Q: The target is a DUF4362 domain-containing protein from Bacillaceae.

Target sequence: MKIQYKKYALPIVSLALFTLIGCANNEKNNNKNETYTFEASKKRGDIIENNDKIYNIEKLDTFVENYNSNKDDSVRITKFNNKNEPIIIDLTVKKEKGSTSIYYDVDYTKTSEKHNENKDIQYSNNTCQKIQKDTGDNKVTYKLECPDTINLITAPK

Starting minibinder sequence: SEEELYRFARDFYYRYMDNRAQYRELARRMDEDEKFRAAFAELYEQGGGNPENGEEIRRAVEEKYNQ

This is the structural model for those sequences.
């Protein structure tokens, strides 16, 4: 037990340079820990879902239009849970002669929440054939058609 | 702007993604590595933000910053 702490302390003694640098620079190291915050996601231009509020949803409308017009586009949707942990979804229109598809990539590594039956999935991806804006009475649902239908985001009208 | 840089990176990496694992690592670096992001931004600006230079920019990023 104490030998493990001493061995760990020896890398930390190598990190004494880091600790000394930390004394000089630690006041500003908080910037690295803010990579996947709401504010960082906003700066990157993400579509954001946070506590029933959706930001930049017009970028998803533009994405649907560009898909339907066979034009290149890409967007990121970042969904925060109530612990401010994000699920990161990247969508890209992949244009080829004669067809257009949508690459759908999800990163679950930043959340402790499990959103599917296969718990512990870190990444998910699909190549999808269609994206649709499905308008209901009081809300709009954006859906991907892959082998299965995926509900991307539901927004109020 | 930061938004423009990230959009450019996404567009080029997906446009040239024969290798989704490589894209995932590059995307992670854009998000998490300020030095990588700054170097990529520098290459982006040298190409004038021009999509026609995208393959050249992608190769340069891979050569300089591939781990």
């Amino acid at each position: 037990m104490k030998i493990q702490y001493k061995k760990y302390a020896l890398p930390i003694v190598s990190l004494a340079l880091f600790t000394l640098i930390g004394c000089a620079n630690n006041e500003k190291n908080n910037n690295k820990n803010e990579t996947y915050t709401f504010e960082a996601s906003k700066k990157r231009g993400d579509i954001i879902e946070n506590n029933d509020k959706i930001y930049n949803i017009e970028k998803l409308d533009t994405f649907v239009e560009n898909y339907n017009s066979n034009k290149d586009d890409s967007v990121r949707i970042t969904k925060f849970n109530n612990k401010n942990e994000p699920i990161i979804i990247d969508l890209t229109v992949k244009k080829e002669k004669g067809s257009t598809s949508i690459y759908y990539d999800v990163d679950y590594t930043k959340t402790s929440e499990k959103h599917n039956e296969n718990k512990d999935i870190q990444y998910s991806n699909n190549t999808c054939q269609k994206i649709q804006k499905d308008t209901g009475d009081n809300k709009v649902t954006y859906k991907l058609e892959c082998p299965d239908t995926i509900n991307l985001i539901t927004a109020p009208k | 702007s930061e938004e423009e840089l990230y959009r450019f990176a996404r567009d080029f990496y997906y446009r040239y993604m024969d290798n989704r694992a490589q894209y995932r690592e590059l995307a992670r670096r854009m998000d998490e590595d300020e030095k990588f992001r700054a170097a990529f931004a520098e290459l982006y600006e040298q190409g004038g933000g021009n999509p026609e230079n995208g393959e050249e920019i992608r190769r340069a990023v891979e050569e300089k910053y591939n781990q």

A: All structures and binding effects here are computed estimates that only experiments could confirm.

Q: The binder's Met17 lies in a loop and has no lasting contact with the target. How does Met17Pro look for binding?

A: Unremarkable, with predicted binding unchanged, so the starting design remains the parent sequence, the best so far. The binder shifts and Pro17 rests against target Tyr103, while binder Tyr14 loses both that ring and its backbone hydrogen bond to target Lys94. The gain and losses may cancel.

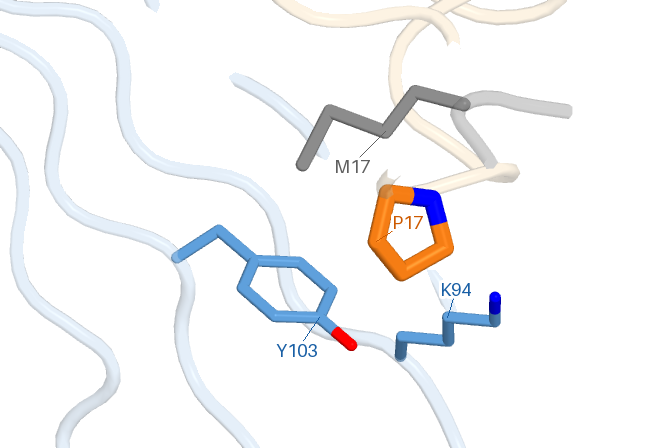
Met17Pro near target Lys94 and Tyr103, with the old binder laid onto the new pose, the old side chain gray, the new one orange and target residues blue. These views use one predicted model apiece and draw its polar contacts as dashes; the text follows the consensus of the predictions, so the two can differ.

Q: Glu32, in the binder's second helix, lies against target Tyr36, hydrogen-bonds to it and forms a salt bridge with target Lys110. Does Glu32Lys gain or lose affinity?

A: It is predicted to lose affinity. No reliable bound structure emerges, but the reversed charge would plausibly be repelled by Lys110.

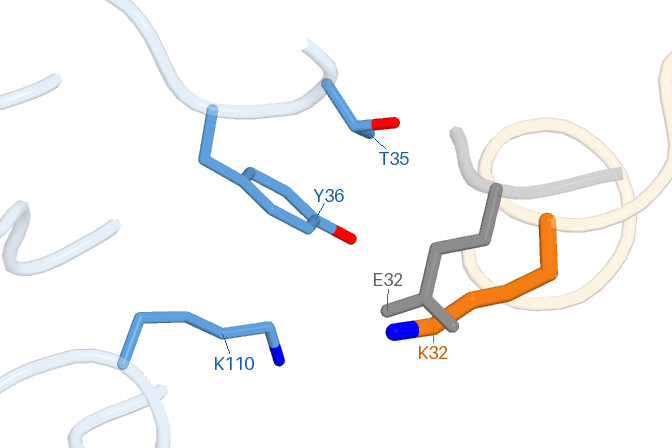
Glu32Lys laid onto the parent's pose, with target Thr35, Tyr36 and Lys110.

Q: Arg24, on the same helix, leans on target Tyr123. Would Arg24Lys make binding worse or better?

A: Neither, as modelled. In a shifted pose, Lys24 meets target Asp105 and binder Ala39 reaches target Phe18. Another long, positive side chain seems an adequate substitute.

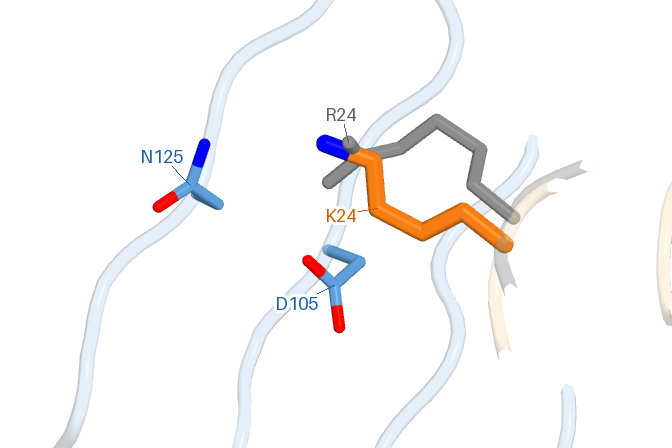
Arg24Lys with target Asp105 and Asn125, the old binder laid onto the new pose.

Q: Glu2, in the binder's first helix, touches target Lys43. How does Glu2Asp look?

A: Predicted binding stays about the same. The pose adjusts, Asp2 forms a salt bridge with Lys43, and binder Glu32 picks up target Lys32. A charge pair so near the chain's end may add little.

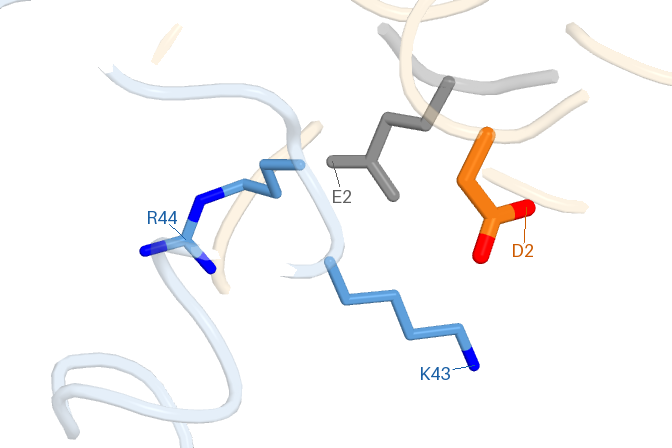
Glu2Asp with target Lys43 and Arg44.

Q: Asp31, in the binder's second helix, sits against target Tyr36, hydrogen-bonds to it and makes a salt bridge with target Arg76. Does Asp31Pro gain or lose affinity?

A: It loses predicted affinity, and its placement is uncertain. Proline removes the acidic group and may also distort the helix.

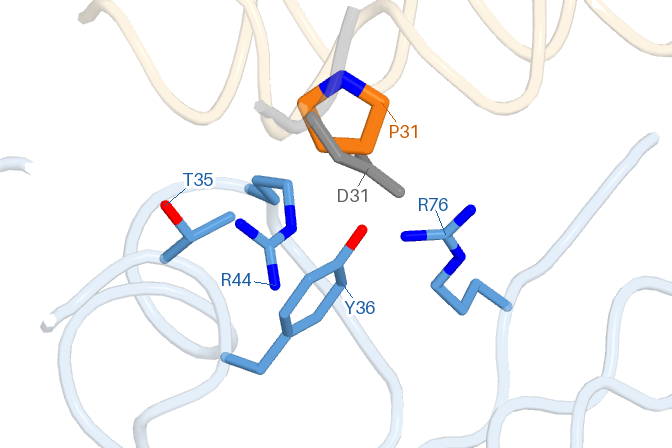
Asp31Pro laid onto the parent's pose, with target Thr35, Tyr36, Arg44 and Arg76.

Q: Would Asp31Trp, putting an aromatic side chain beside target Tyr36 and Arg76, be worse or better?

A: Worse, by prediction, with no dependable pose. Tryptophan cannot form the salt bridge and may be too bulky here.

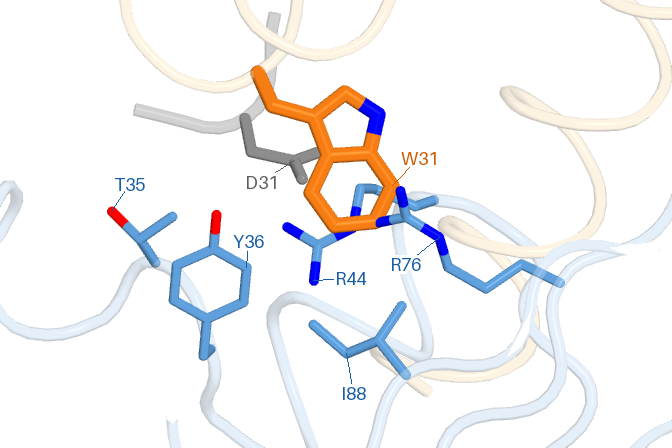
Asp31Trp laid onto the parent's pose, with target Tyr36, Arg44, Arg76 and Ile88.

Q: How does Glu32Val look, replacing the binder's glutamate that engages target Tyr36 and Lys110?

A: Poor; computed binding deteriorates. The bound arrangement is unclear, but valine's side chain offers neither charge nor hydrogen bonding, which probably matters at this polar spot.

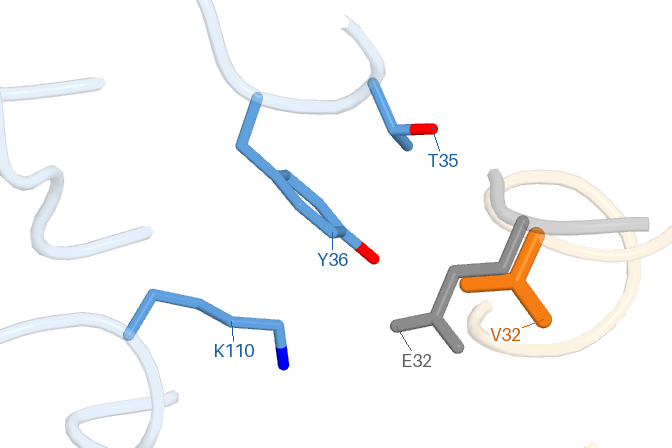
Glu32Val laid onto the parent's pose, with target Thr35, Tyr36 and Lys110.

Q: Does Arg24Asn, at the binder's contact with target Tyr123, gain or lose affinity?

A: It is expected to lose affinity, and it yields no trustworthy pose. Since lysine is tolerated, asparagine likely lacks the reach, the positive charge or both.

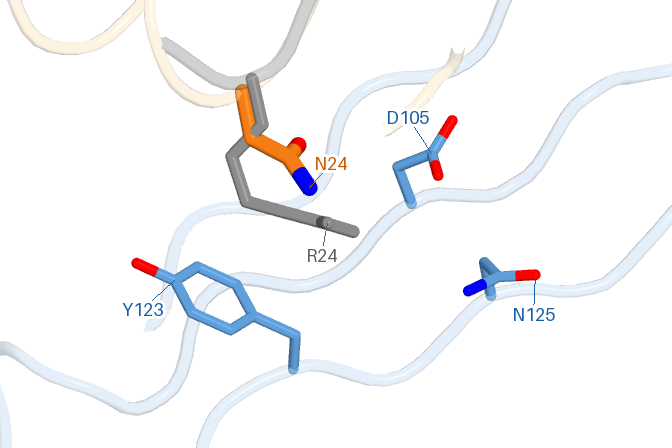
Arg24Asn laid onto the parent's pose, with target Asp105, Tyr123 and Asn125.

Q: Tyr6, in the binder's first helix, rests on target Arg44. Would Tyr6Glu be worse or better?

A: Worse in the prediction, which leaves the new contacts unresolved. Glutamate could in principle pair with arginine, but the ring's broad surface may be worth more.

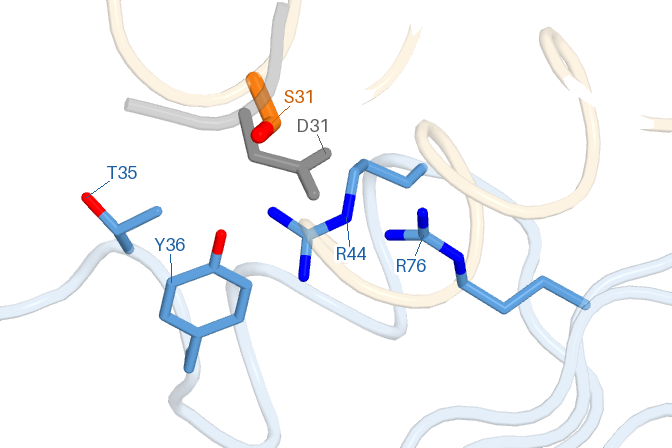
The Asp31Ser mutant laid onto the parent's pose, with target Thr35, Tyr36, Arg44 and Arg76.



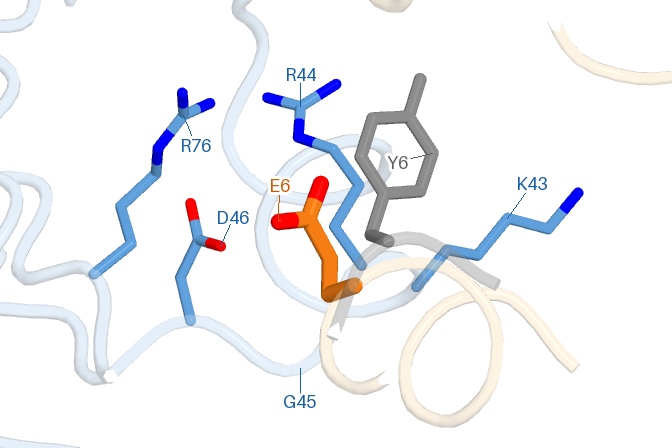
Tyr6Glu laid onto the parent's pose, with target Lys43, Arg44, Gly45 and Asp46.

Q: Back at binder Asp31, the partner of target Tyr36 and Arg76, how do the separate mutants Asp31Ser and Asp31Glu look?

A: Each loses predicted affinity, and neither can be placed with confidence. Serine is small but uncharged, while glutamate keeps the charge but is longer, suggesting that both charge and length matter.

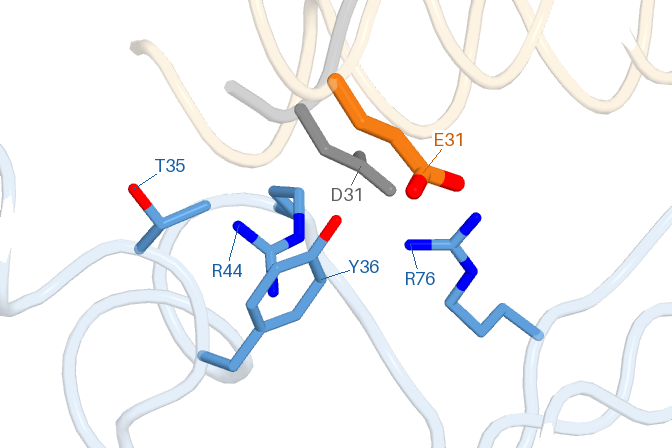
Asp31Glu laid onto the parent's pose, with target Thr35, Tyr36, Arg44 and Arg76.

Q: Asp11, in the binder's first helix, only grazes target Ser74. Would Asp11Ile be worse or better?

A: Far better, as predicted, and this mutant becomes the parent sequence. Ile11 settles against target Asp72, Asp73 and Ser74. As the pose shifts, binder Arg10 meets target Asp90 and binder Arg20 hydrogen-bonds to the backbone of target Tyr104, though binder Arg15 nears the like-charged target Lys95. Isoleucine probably adds packing while removing repulsion from an acidic patch.

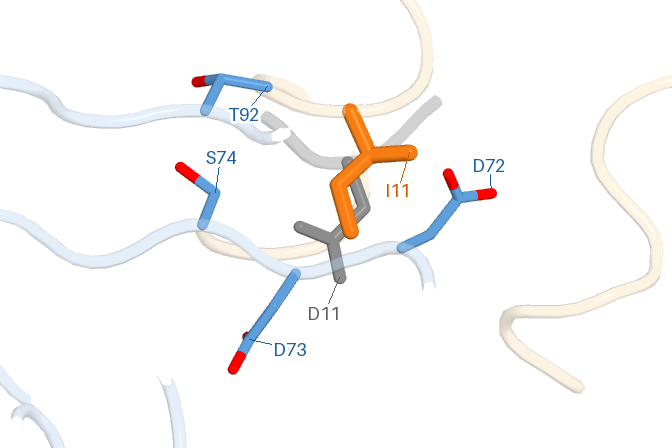
Asp11Ile with target Asp72, Asp73, Ser74 and Thr92, the old binder laid onto the new pose.

Q: Tyr13, on that same helix, makes no consistent target contact. How does Tyr13Arg look?

A: Unremarkable; modelled binding holds level. Arg13 forms a salt bridge with target Asp90 but approaches the positive target Arg76. The binder moves, and its Arg20 loses contacts with target Tyr103, Tyr104 and Asn126, perhaps offsetting the new pair.

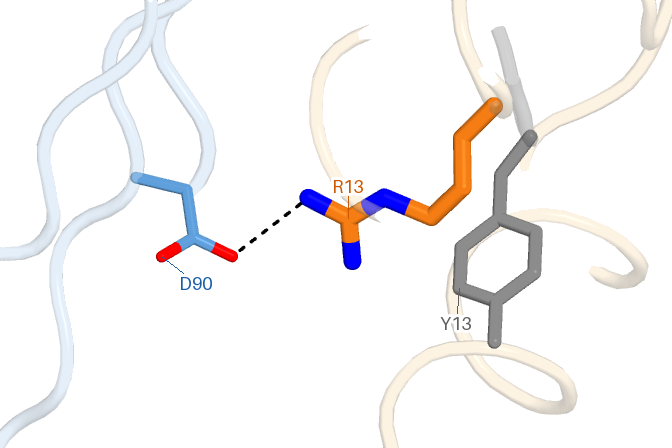
Tyr13Arg with target Asp90, the old binder laid onto the new pose.

Q: The binder's loop residue Met17 still lacks a regular partner. Does Met17Pro gain or lose affinity in this parent sequence?

A: Neither; predicted affinity is conserved. The pose moves, but proline finds no lasting contact either, which may explain the indifference.

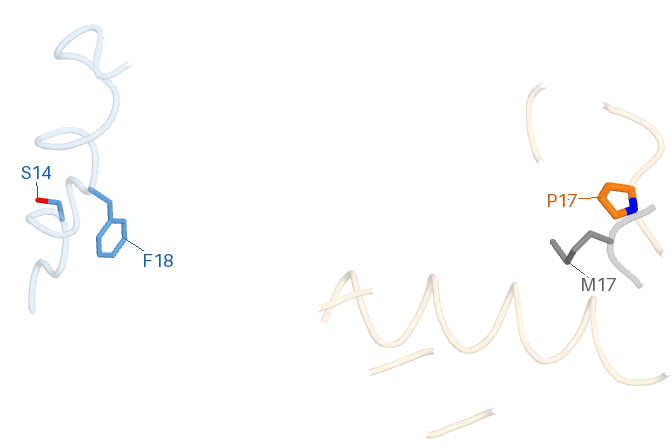
Met17Pro with target Ser14 and Phe18.

Q: Binder Glu32 now touches target Lys32 as well as bonding with target Tyr36 and Lys110. Would Glu32Asp be worse or better?

A: Neither, by prediction. Asp32 hydrogen-bonds to target Thr35 instead. With the accompanying shift, binder Arg20 loses its bond to target Tyr104, and binder Arg24 its salt bridge with target Asp105. A shorter acid seems able to find another polar partner here.

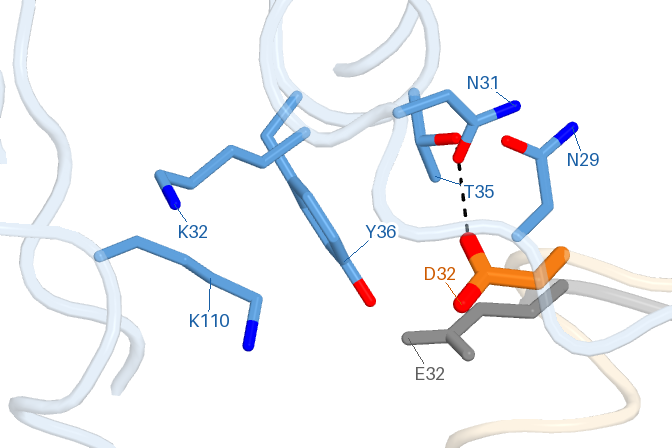
Glu32Asp with target Lys32, Thr35, Tyr36 and Lys110.

Q: Binder Asp31 still holds target Tyr36 and Arg76. How does Asp31Trp look in this background?

A: Very poor; predicted binding deteriorates sharply. Trp31 presses against target Thr35, Tyr36, Ser41, Arg44, Asp46 and Arg76, and the repositioned binder's Glu2 and Tyr6 bond to Arg44. However, the salt bridges to Arg76 and from binder Arg24 to target Asp105 disappear, and binder Arg37 nears the like-charged Arg44. Broad contact apparently cannot replace well-matched charges.

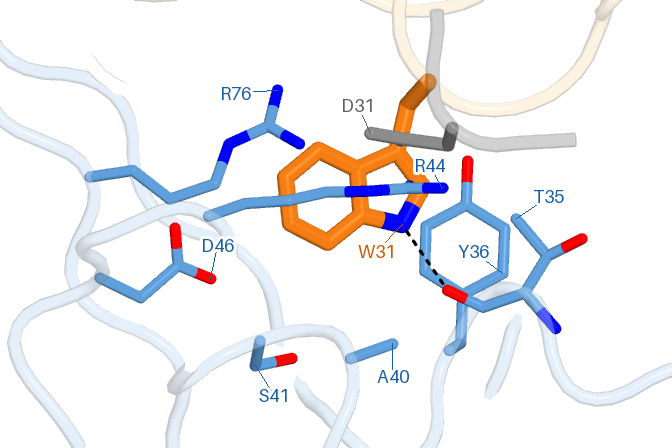
Asp31Trp with target Thr35, Tyr36, Ser41, Arg44, Asp46 and Arg76.

Q: Leu43, in the binder's third helix, has no persistent target contact. Does Leu43Ala gain or lose affinity?

A: It gains predicted affinity and joins Asp11Ile in the parent sequence. The pose shifts, but Ala43 does not engage the target either, so the contacts leave the gain unexplained.

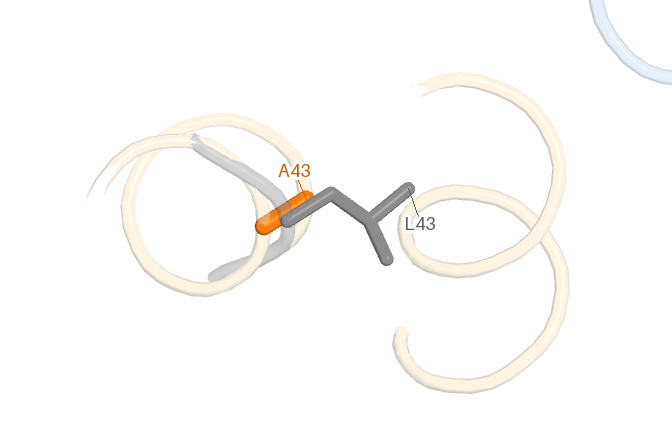
Leu43Ala, with no target residue close enough to draw.

Q: Binder Tyr13 remains without a stable target partner. Would Tyr13Arg now be worse or better?

A: Neither better nor worse, as computed. Arg13 forms salt bridges with target Asp90 and Asp105. In the altered pose, binder Arg20 loses target Tyr103 and Asn126, and binder Tyr23 loses its hydrogen bond to Asp90. Again it looks like an even trade.

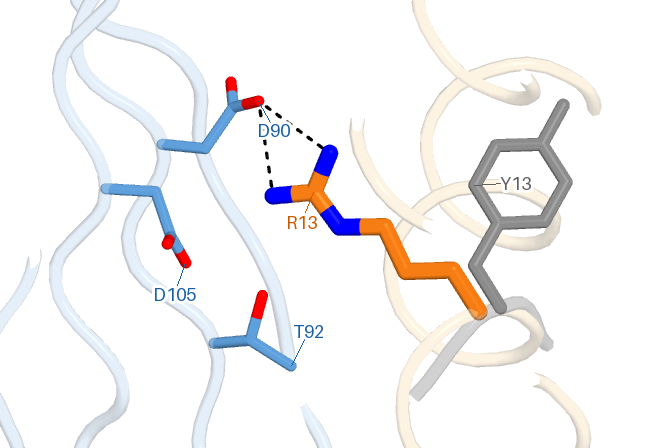
Tyr13Arg with target Asp90, Thr92 and Asp105.

Q: Tyr23, in the binder's second helix, lies against target Asp90 and Asp105 and hydrogen-bonds to Asp90. How does Tyr23Ala look?

A: Promising: predicted binding improves, and the mutation is kept. Ala23 has no sustained target contact. Binder Glu32 regains its salt bridge with target Lys110, while binder Tyr14 loses a hydrogen bond to Asp105. Removing the ring may relieve crowding, though the contacts do not establish that.

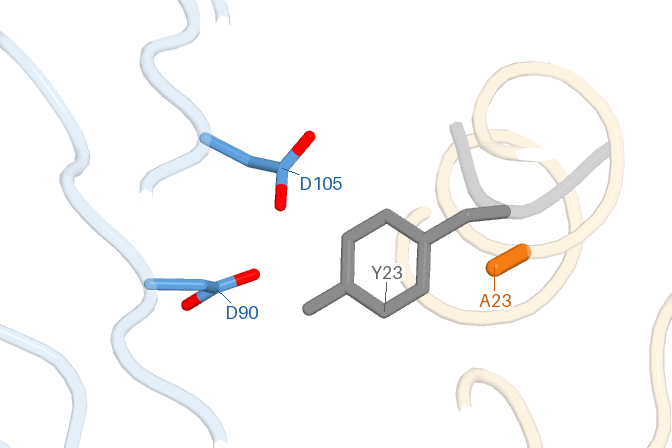
Tyr23Ala with target Asp90 and Asp105.

Q: Which sequence ranks highest overall?

A: Asp11Ile/Tyr23Ala/Leu43Ala, which is predicted to bind far better than the start and has a confidently modelled interface.

Its sequence: SEEELYRFARIFYYRYMDNRAQARELARRMDEDEKFRAAFAEAYEQGGGNPENGEEIRRAVEEKYNQ

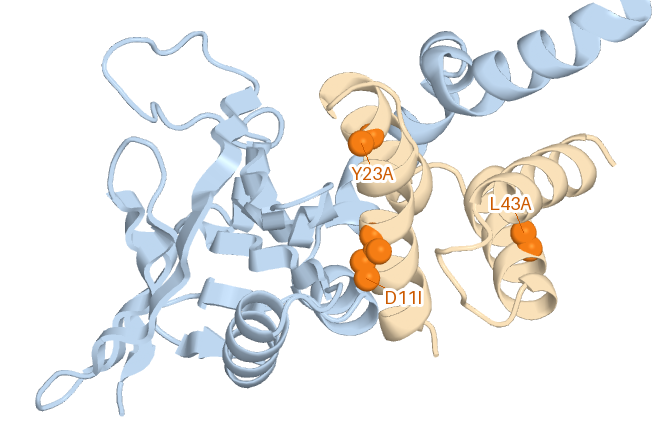
The whole complex, with the target pale blue, the binder pale orange and the Asp11Ile/Tyr23Ala/Leu43Ala side chains as orange spheres.

Q: What does this target want from a binder?

A: The predictions favor isoleucine over aspartate at binder position 11, against target Asp72 and Asp73. They favor aspartate at 31, facing target Tyr36, Arg44 and Arg76, and either acid at 32. Position 24 suits a long, positive side chain, and position 6 a tyrosine against target Arg44. Alanine is preferred at 23 and 43, though neither holds the target directly. Binder Arg7, Arg10, Tyr14 and Arg20 also carry the modelled interface, largely along the target's strands, but no mutant tests them.

The predictions disfavor replacing binder Asp31, even with glutamate, as well as lysine or valine at 32, asparagine at 24 and glutamate at 6. Added contacts at 13 or 17 bring no expected benefit when existing ones are lost in exchange.